Redesigning a minibinder against an anti-sigma factor antagonist

The target is an anti-sigma factor antagonist from Bacillaceae.

Target sequence: MSLTIDMLKEGSQMTLYVKGVLDISTTKILDQTLEEIGNIDQLVVDLEGLEFIDSTGVGSIINAIRLSEKQKCKLKLQGMNPMIHDIFDTLGVYYILETVQKEIV

Starting minibinder: RSKEEILEKAKEIMEKLEELEDGSDDPKAKRLLKIFIDFITDFVRDAEKSPDDGGVDEVDKIILKAMLRRNEKFLDKKDYEELKELVEKLISAN

Predicted starting complex, target first:
Amino acid sequence: MSLTIDMLKEGSQMTLYVKGVLDISTTKILDQTLEEIGNIDQLVVDLEGLEFIDSTGVGSIINAIRLSEKQKCKLKLQGMNPMIHDIFDTLGVYYILETVQKEIV
Amino acid sequence: RSKEEILEKAKEIMEKLEELEDGSDDPKAKRLLKIFIDFITDFVRDAEKSPDDGGVDEVDKIILKAMLRRNEKFLDKKDYEELKELVEKLISAN
């Protein structure tokens, strides 16, 4: 199982196209990519190509939320298929994202 | 030493979460607990690398509270209140 991340920078926006499997064996790839993106105003994480995610992978998405808010970078998640959407809803990803963005003005 | 106190309290949370995750037979509860454990592990790692930043920042406080809240319905009341008390001690460490 592998993960690839394609990066597209457009001005002060960075889009990460995450493809493949996000699990314990691949989360380091996403975490390292997040460390490399530098100063940007908006980070879009596009998950249309995401085929599978486990709880460790969800943890890496939460780490992305954590890091973006600490750097005052607005995070957007998009492209979730119905399975990924249900996982994010069940495991609290949307709750965390909305809460940090709402309470940090 | 605020950093040492923060690390000690975070490790107490991590140990409690590992105990709860190991003892749970509910797959949803185990998944939520693993996510919380991963967050605390990353928190500890980052805090150990930080020279001294004066406590738990606001983003981390919000995420800790959110994760605690997400676990409330999947833990018995005693375990939830113990975990809540540990989280509140960490948040208040500075």
């Amino acid at each position: 199982m592998s993960l690839t991340i394609d990066m597209l920078k457009e001005g002060s926006q960075m889009t990460l196209y995450v493809k493949g499997v996000l699990d314990i064996s691949t989360t380091k790839i996403l975490d390292q990519t997040l460390e490399e993106i530098g100063n940007i105003d908006q980070l879009v994480v596009d998950l249309e190509g995401l085929e599978f995610i486990d709880s460790t992978g969800v943890g890496s998405i939460i780490n992305a939320i954590r890091l973006s808010e600490k750097q005052k970078c607005k995070l957007k998640l998009q492209g979730m298929n119905p399975m990924i959407h249900d996982i994010f809803d069940t495991l609290g990803v949307y709750y965390i994202l909305e809460t940090v963005q709402k309470e940090i003005v | 030493r605020s950093k040492e106190e923060i690390l000690e309290k975070a490790k107490e949370i991590m140990e409690k979460l590992e105990e709860l995750e190991d003892g749970s037979d509910d797959p949803k509860a185990k998944r939520l607990l693993k996510i919380f454990i991963d967050f605390i592990t990353d928190f500890v790692r980052d805090a150990e690398k930080s020279p001294d930043d004066g406590g738990v920042d606001e983003v981390d406080k919000i995420i800790l509270k959110a994760m605690l809240r997400r676990n409330e319905k999947f833990l018995d009341k005693k375990d939830y209140e113990e975990l809540k008390e540990l989280v509140e001690k960490l948040i208040s460490a500075n």

All structures and outcomes described here were computed, and none was measured in an experiment.

Step 1. R31Y+L32E+D38E+D46A ranked far worse than the starting design, which remained the running best. The variant could not be placed reliably on the target. All four positions lie in the binder's second helix, where Arg31 and Leu32 had rested against target Leu91, Asp38 had grazed target Thr56, and Asp46 had formed a salt bridge with target Arg66. Putting a charge beside a leucine and removing a salt bridge are both plausible costs, but their effects cannot be separated.

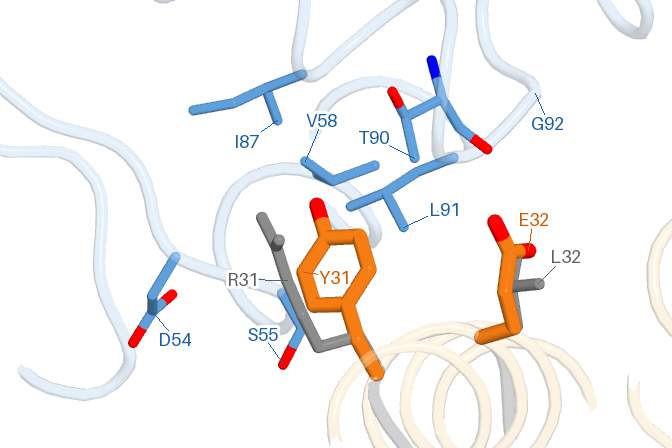
R31Y and L32E laid onto the earlier design's pose near target Ser55, Val58, Thr90 and Leu91, with old side chains in gray, new ones in orange and target residues in blue. Here and below, any dashes link polar atoms that lie close in one sampled model; the text follows the consensus of the predictions, so the two can differ.

Step 2. F43L left predicted affinity about the same and was not kept. Phenylalanine and leucine at this second-helix position both only brushed target Arg66, so the ring seems to have offered the interface little. Binder Arg70 picked up a hydrogen bond to the backbone of target Asp89, with no evident benefit.

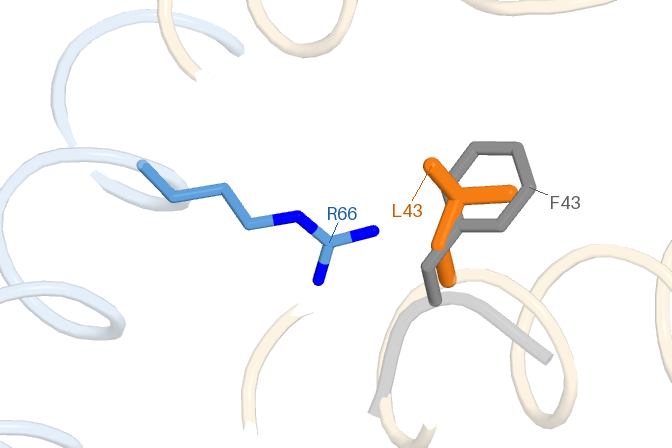
F43L beside target Arg66.

Step 3. V59E was predicted to destabilize the complex and was dropped. Val59, in the binder's third helix, had packed against target Arg66, Glu69, Lys70 and Ile104. Glutamate lost the Arg66 contact and formed no salt bridge, despite the basic residues nearby. A compact nonpolar group probably fits better against these side chains, and the new negative charge may also have been repelled by target Glu69.

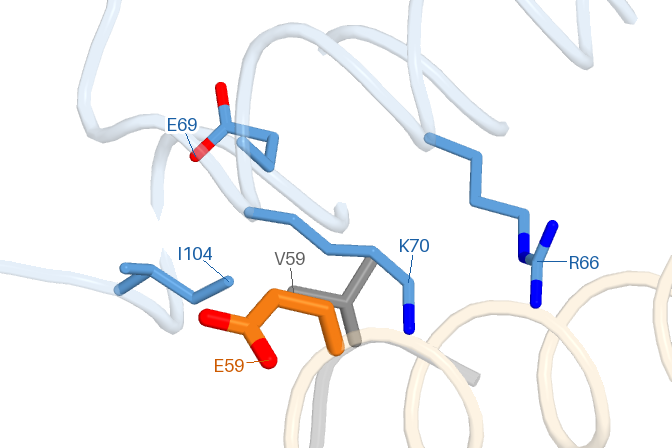
V59E among target Arg66, Glu69, Lys70 and Ile104.

Step 4. A66G brought a large predicted loss, and the starting design stayed in place. Binder Ala66, in the third helix, had lain against target Tyr95, while the glycine variant had no dependable bound arrangement. Glycine removes a methyl group and makes a helix more flexible, which this particular design may have been unable to absorb.

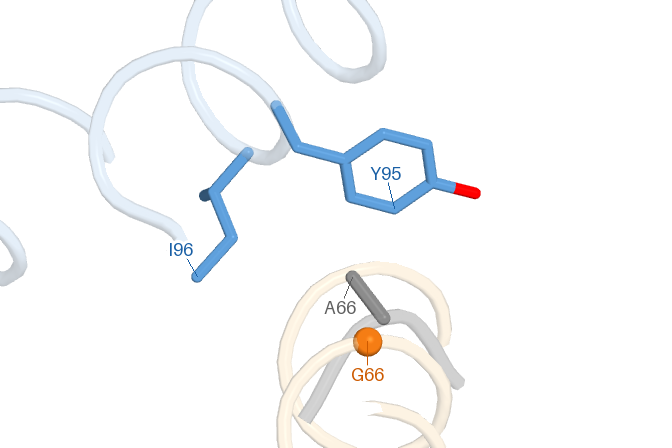
A66G next to target Tyr95 and Ile96.

Step 5. With D57Y+I62H+I63W+R69Y, the modelled interface deteriorated sharply, and the variant was discarded. No trustworthy placement emerged. The substitutions replaced binder Asp57, a loop residue paired with target Lys70, and binder Arg69, which had hydrogen-bonded to target Tyr95. They also put rings at binder Ile62 and Ile63, which between them had covered target Arg66, Thr99, Val100 and Ile104. Crowding along the third helix is a reasonable guess, though no single substitution can be blamed.

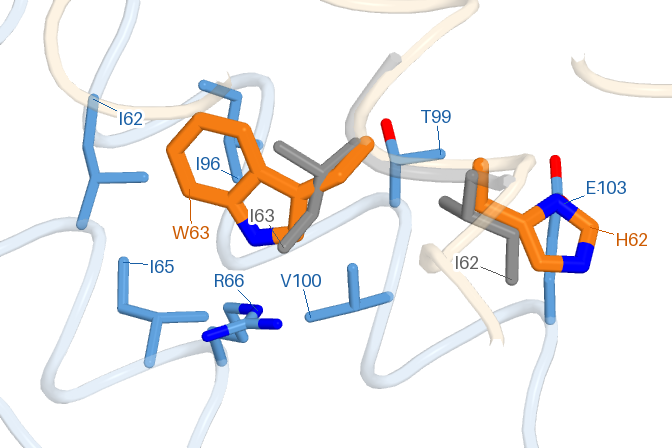
I62H and I63W laid onto the earlier design's pose near target Arg66, Ile96, Thr99 and Val100.

Step 6. L32I+D57S+D60T+I62V ranked far below the running best and was set aside. Here too the binding geometry was uncertain. Binder Asp57 had formed a salt bridge with target Lys70, and binder Asp60 with both Arg66 and Lys70, so this basic patch lost acidic partners. The other substitutions reshaped or shortened the side chains facing target Leu91 and the Val100 region. The lost charge pairing may have mattered, but it was not tested alone.

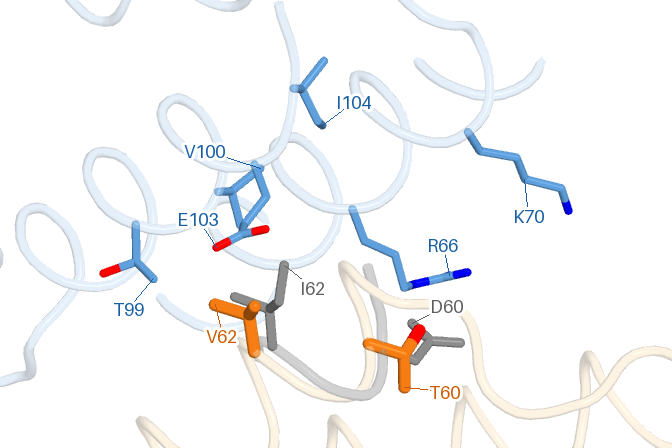
I62V and D60T with target Arg66, Lys70, Thr99, Val100 and Ile104.

Step 7. Predicted affinity decreased with L32R+F39V+D57N+A66S, which was not carried forward. On the binder, Arg32 still lay against target Leu91, Val39 met target Ile62 where phenylalanine had met Arg66, and Ser66 reached target Ile96 as well as Tyr95. The neutral Asn57 no longer held target Lys70. Binder Val59 also left Lys70 and Ile104, and binder Lys28 left target Thr90. Added contacts around target Ile62, Ile96 and Val100 apparently did not make up for these changes.

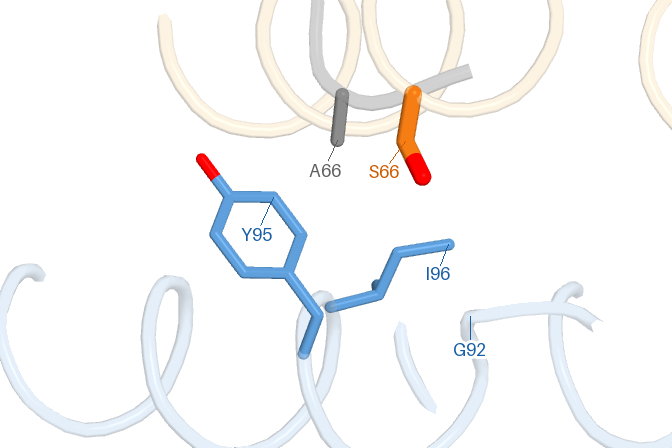
A66S near target Gly92, Tyr95 and Ile96.

Step 8. A66M was predicted to destabilize the complex severely, so alanine stayed. Methionine kept the contact with target Tyr95 and extended to Ile96. However, binder Ile63 came away from target Val100, and binder Met67 from target Ile96. This suggests that the longer side chain competed with its neighbours for limited room and disturbed the seating of the third helix.

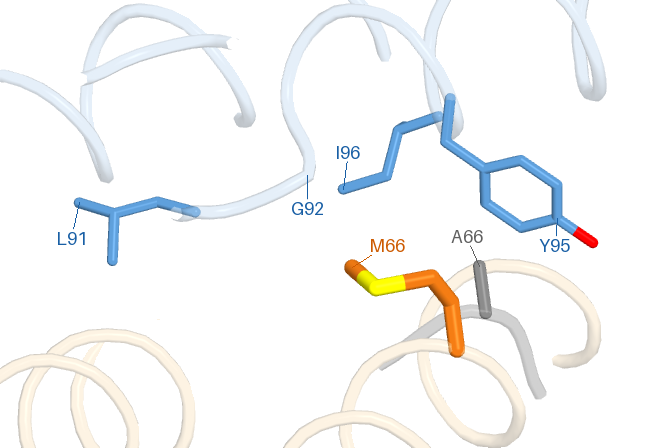
A66M alongside target Leu91, Gly92, Tyr95 and Ile96.

Step 9. D42Y delivered a large predicted gain and became the running best. Asp42, in the binder's second helix, had made only glancing contact with target Asn63 and Arg66. Tyrosine packed against target Asp31, Ser60 and Asn63 and hydrogen-bonded to Asp31. Its ring probably covered surface that the short aspartate could not reach, while its hydroxyl gave the target's acidic side chain a suitable partner.

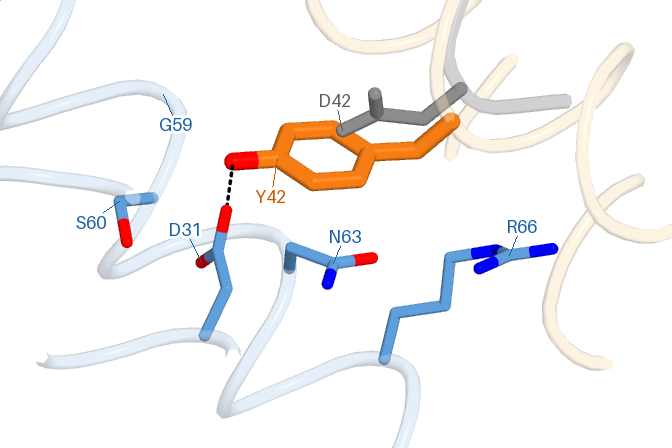
D42Y with target Asp31, Gly59, Ser60, Asn63 and Arg66.

Step 10. The modelled interface improved with E12Q+E21I+K34E+D38V, and all four substitutions joined Tyr42 in the new running best. Binder positions 12 and 21, in the first helix, had no stable contact with the target before or after. In the second helix, Glu34 hydrogen-bonded to target Ser55, which lysine had only skimmed. Val38 settled against target Gly59, where aspartate had been loosely associated. Glycine leaves room for a nonpolar group to approach the backbone, so these two substitutions are the likelier contributors, although neither was isolated.

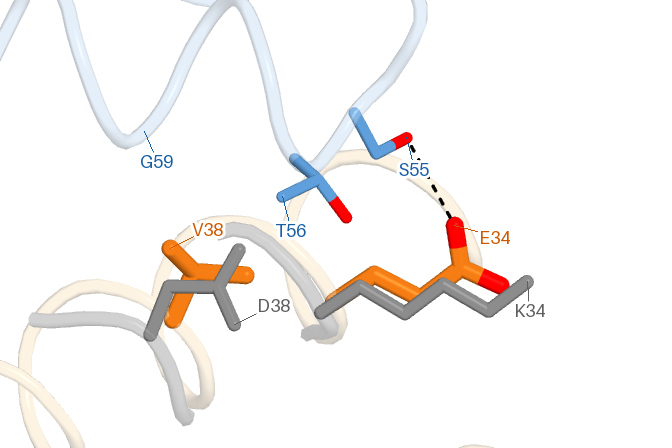
D38V and K34E facing target Ser55, Thr56 and Gly59.

Step 11. F43Y ranked level with the running best and was not adopted. Tyrosine, like phenylalanine and leucine before it, hardly met target Arg66. Binder Asp57 shifted from packing against target Lys70 to forming a salt bridge with it, without a net effect. Binder position 43 appears too peripheral for these substitutions to matter.

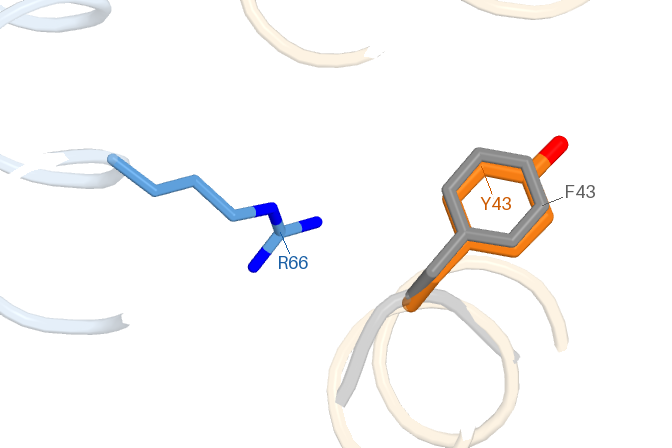
F43Y beside target Arg66.

Step 12. N71A produced neither a predicted gain nor a loss, and asparagine was retained. This position in the binder's third helix had no lasting target contact with either side chain. Elsewhere, binder Arg31 gained a hydrogen bond to the backbone of target Ile53, while binder Met67 slipped off target Ile62. These and a few other shifts either balanced out or were of little consequence.

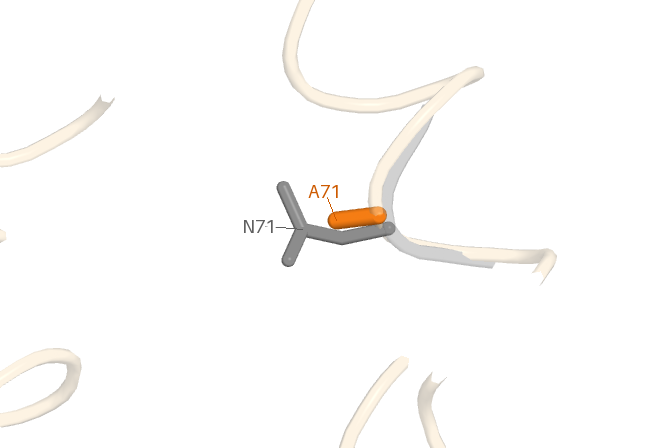
N71A, with no target residue close enough to be drawn.

Step 13. After R70K, predicted affinity was essentially unchanged, as was the running best. Arg70, in the binder's third helix, had hydrogen-bonded to the backbone of target Thr90 and packed against Gly92 and Tyr95. Lysine preserved the packing but lost the hydrogen bond, and binder Arg31 gained contact with target Leu91. The bond to Thr90 therefore looks dispensable in this design.

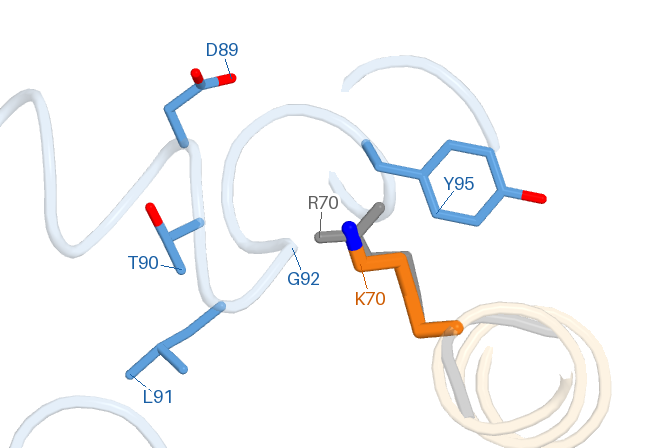
R70K near target Thr90, Gly92 and Tyr95.

Step 14. F39L+Y42R+R45H+I62V resulted in a heavy predicted loss and was rejected. Binder Arg42 formed a salt bridge with target Asp31 and lay against Gly59 and Ser60, but gave up tyrosine's packing on Asp31 and Asn63. Binder Leu39 traded target Arg66 for Ile62, His45 lost arginine's faint contact with target Asp31, and Val62 no longer reached target Glu103. Binder Val38 and Met67 lost their packing too. The new salt bridge seemingly could not offset this widespread loosening, whichever substitution caused it.

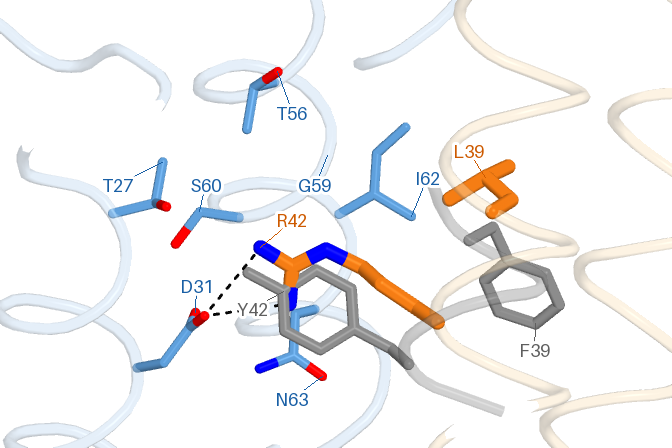
Y42R and F39L with target Asp31, Gly59, Ser60, Ile62 and Asn63.

Step 15. A66G, now applied to the current running best, ranked about the same and was not kept. Glycine retained only marginal contact with target Tyr95 and Ile96. Binder Met67 lost target Ile96, while binder Arg31 gained Leu91. The same substitution had been very costly in step 4. Perhaps the second-helix contacts added since then held the binder in place, making alanine's methyl group less important.

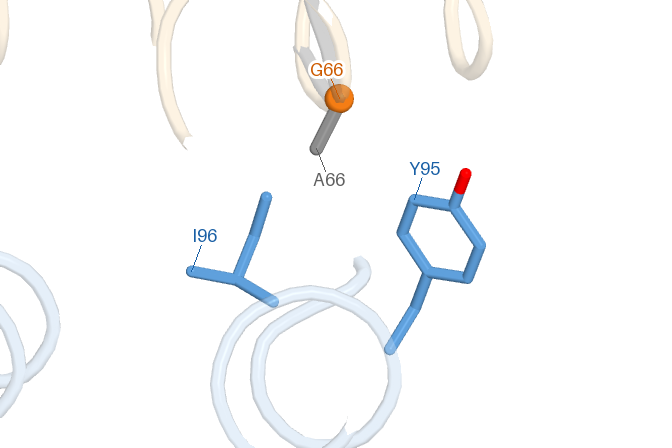
A66G next to target Tyr95 and Ile96.

Step 16. I35T+Y42F+I62F+A66D ranked worse, so the running best held. Binder Ile35 had packed against target Ser55, Val58 and Leu91, which the smaller, polar threonine only grazed. Binder Phe42 covered much the same surface as tyrosine but could not hydrogen-bond to target Asp31. In the third helix, Phe62 spread onto target Tyr95 and Ile96, and Asp66 set a charge against Tyr95. Binder Ile63 lost target Val100, and binder Asp57 and Val59 lost target Lys70. Any of the substitutions could have contributed, so the value of the tyrosine hydroxyl remains unresolved.

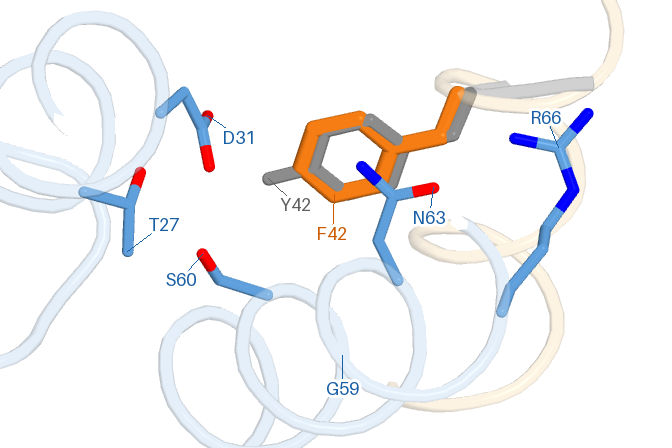
Y42F with target Asp31, Gly59, Ser60 and Asn63.

Step 17. R70Q made no appreciable difference to predicted affinity and was left out. Glutamine gave up the backbone hydrogen bond to target Thr90 and sat only loosely near Leu91, Gly92, Tyr95 and Ile96. Together with the lysine result, this suggests that neither the charge nor the close packing of binder Arg70 was essential.

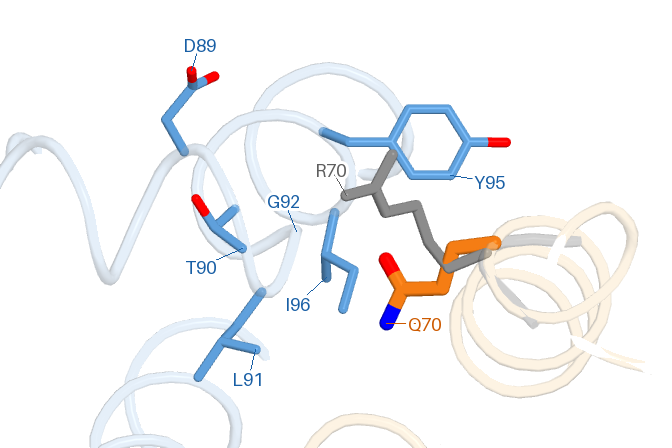
R70Q near target Thr90, Leu91, Gly92, Tyr95 and Ile96.

Step 18. K28G was neutral in the ranking, and lysine stayed. Lys28, in the binder's second helix, had leaned against target Thr90, whereas glycine made no persistent contact. That peripheral packing probably contributed little.

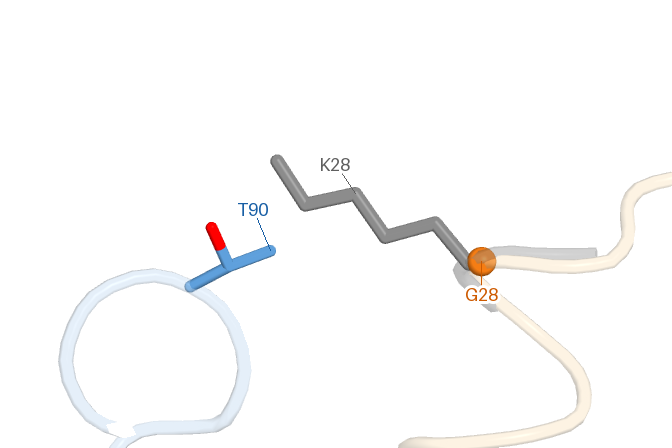
K28G beside target Thr90.

The best design overall was the one from step 10, carrying E12Q+E21I+K34E+D38V+D42Y. It ranked far better than the start and had a confidently predicted interface.

Final minibinder: RSKEEILEKAKQIMEKLEELIDGSDDPKAKRLLEIFIVFITYFVRDAEKSPDDGGVDEVDKIILKAMLRRNEKFLDKKDYEELKELVEKLISAN

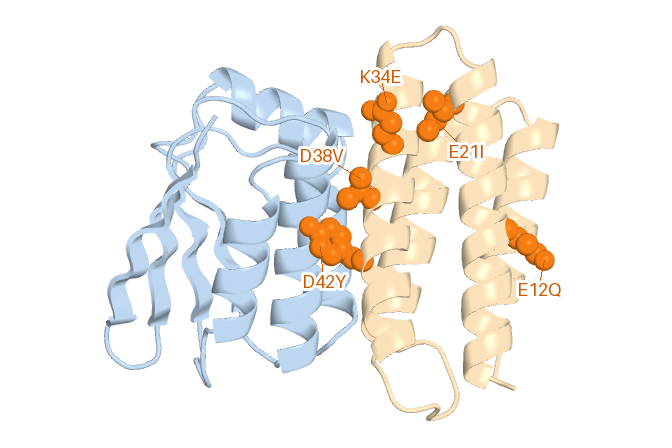
The whole final complex, with the target in pale blue, the binder in pale orange and side chains that differ from the start as orange spheres.

The predictions favor a binder that engages this target with its second and third helices. The clearest preference is for tyrosine at binder position 42, covering target Ser60 and Asn63 and hydrogen-bonding to Asp31. Glutamate at binder position 34, facing target Ser55, and valine at 38, facing Gly59, were favored as part of a group.

The rest of the modelled interface rests largely on nonpolar side chains. Binder Leu32 and Ile35 meet target Leu91, binder Phe39 lies against target Arg66, and binder Val59, Ile62, Ile63 and Met67 cover the surface around target Ile96, Val100 and Ile104. Acidic residues at binder positions 46 and 60 complement target Arg66 and Lys70, with Asp57 close by. Most of these positions were changed only in combination, so their individual importance is less certain.

The predictions argue against glutamate at binder position 59 and against methionine's bulk at 66, where alanine is the safer choice and glycine was tolerated only in the improved design. Combinations that stripped away acidic partners or remodelled several packing residues at once also fared poorly. Binder positions 28, 43, 70 and 71 accepted the substitutions tried, but offered no predicted gain.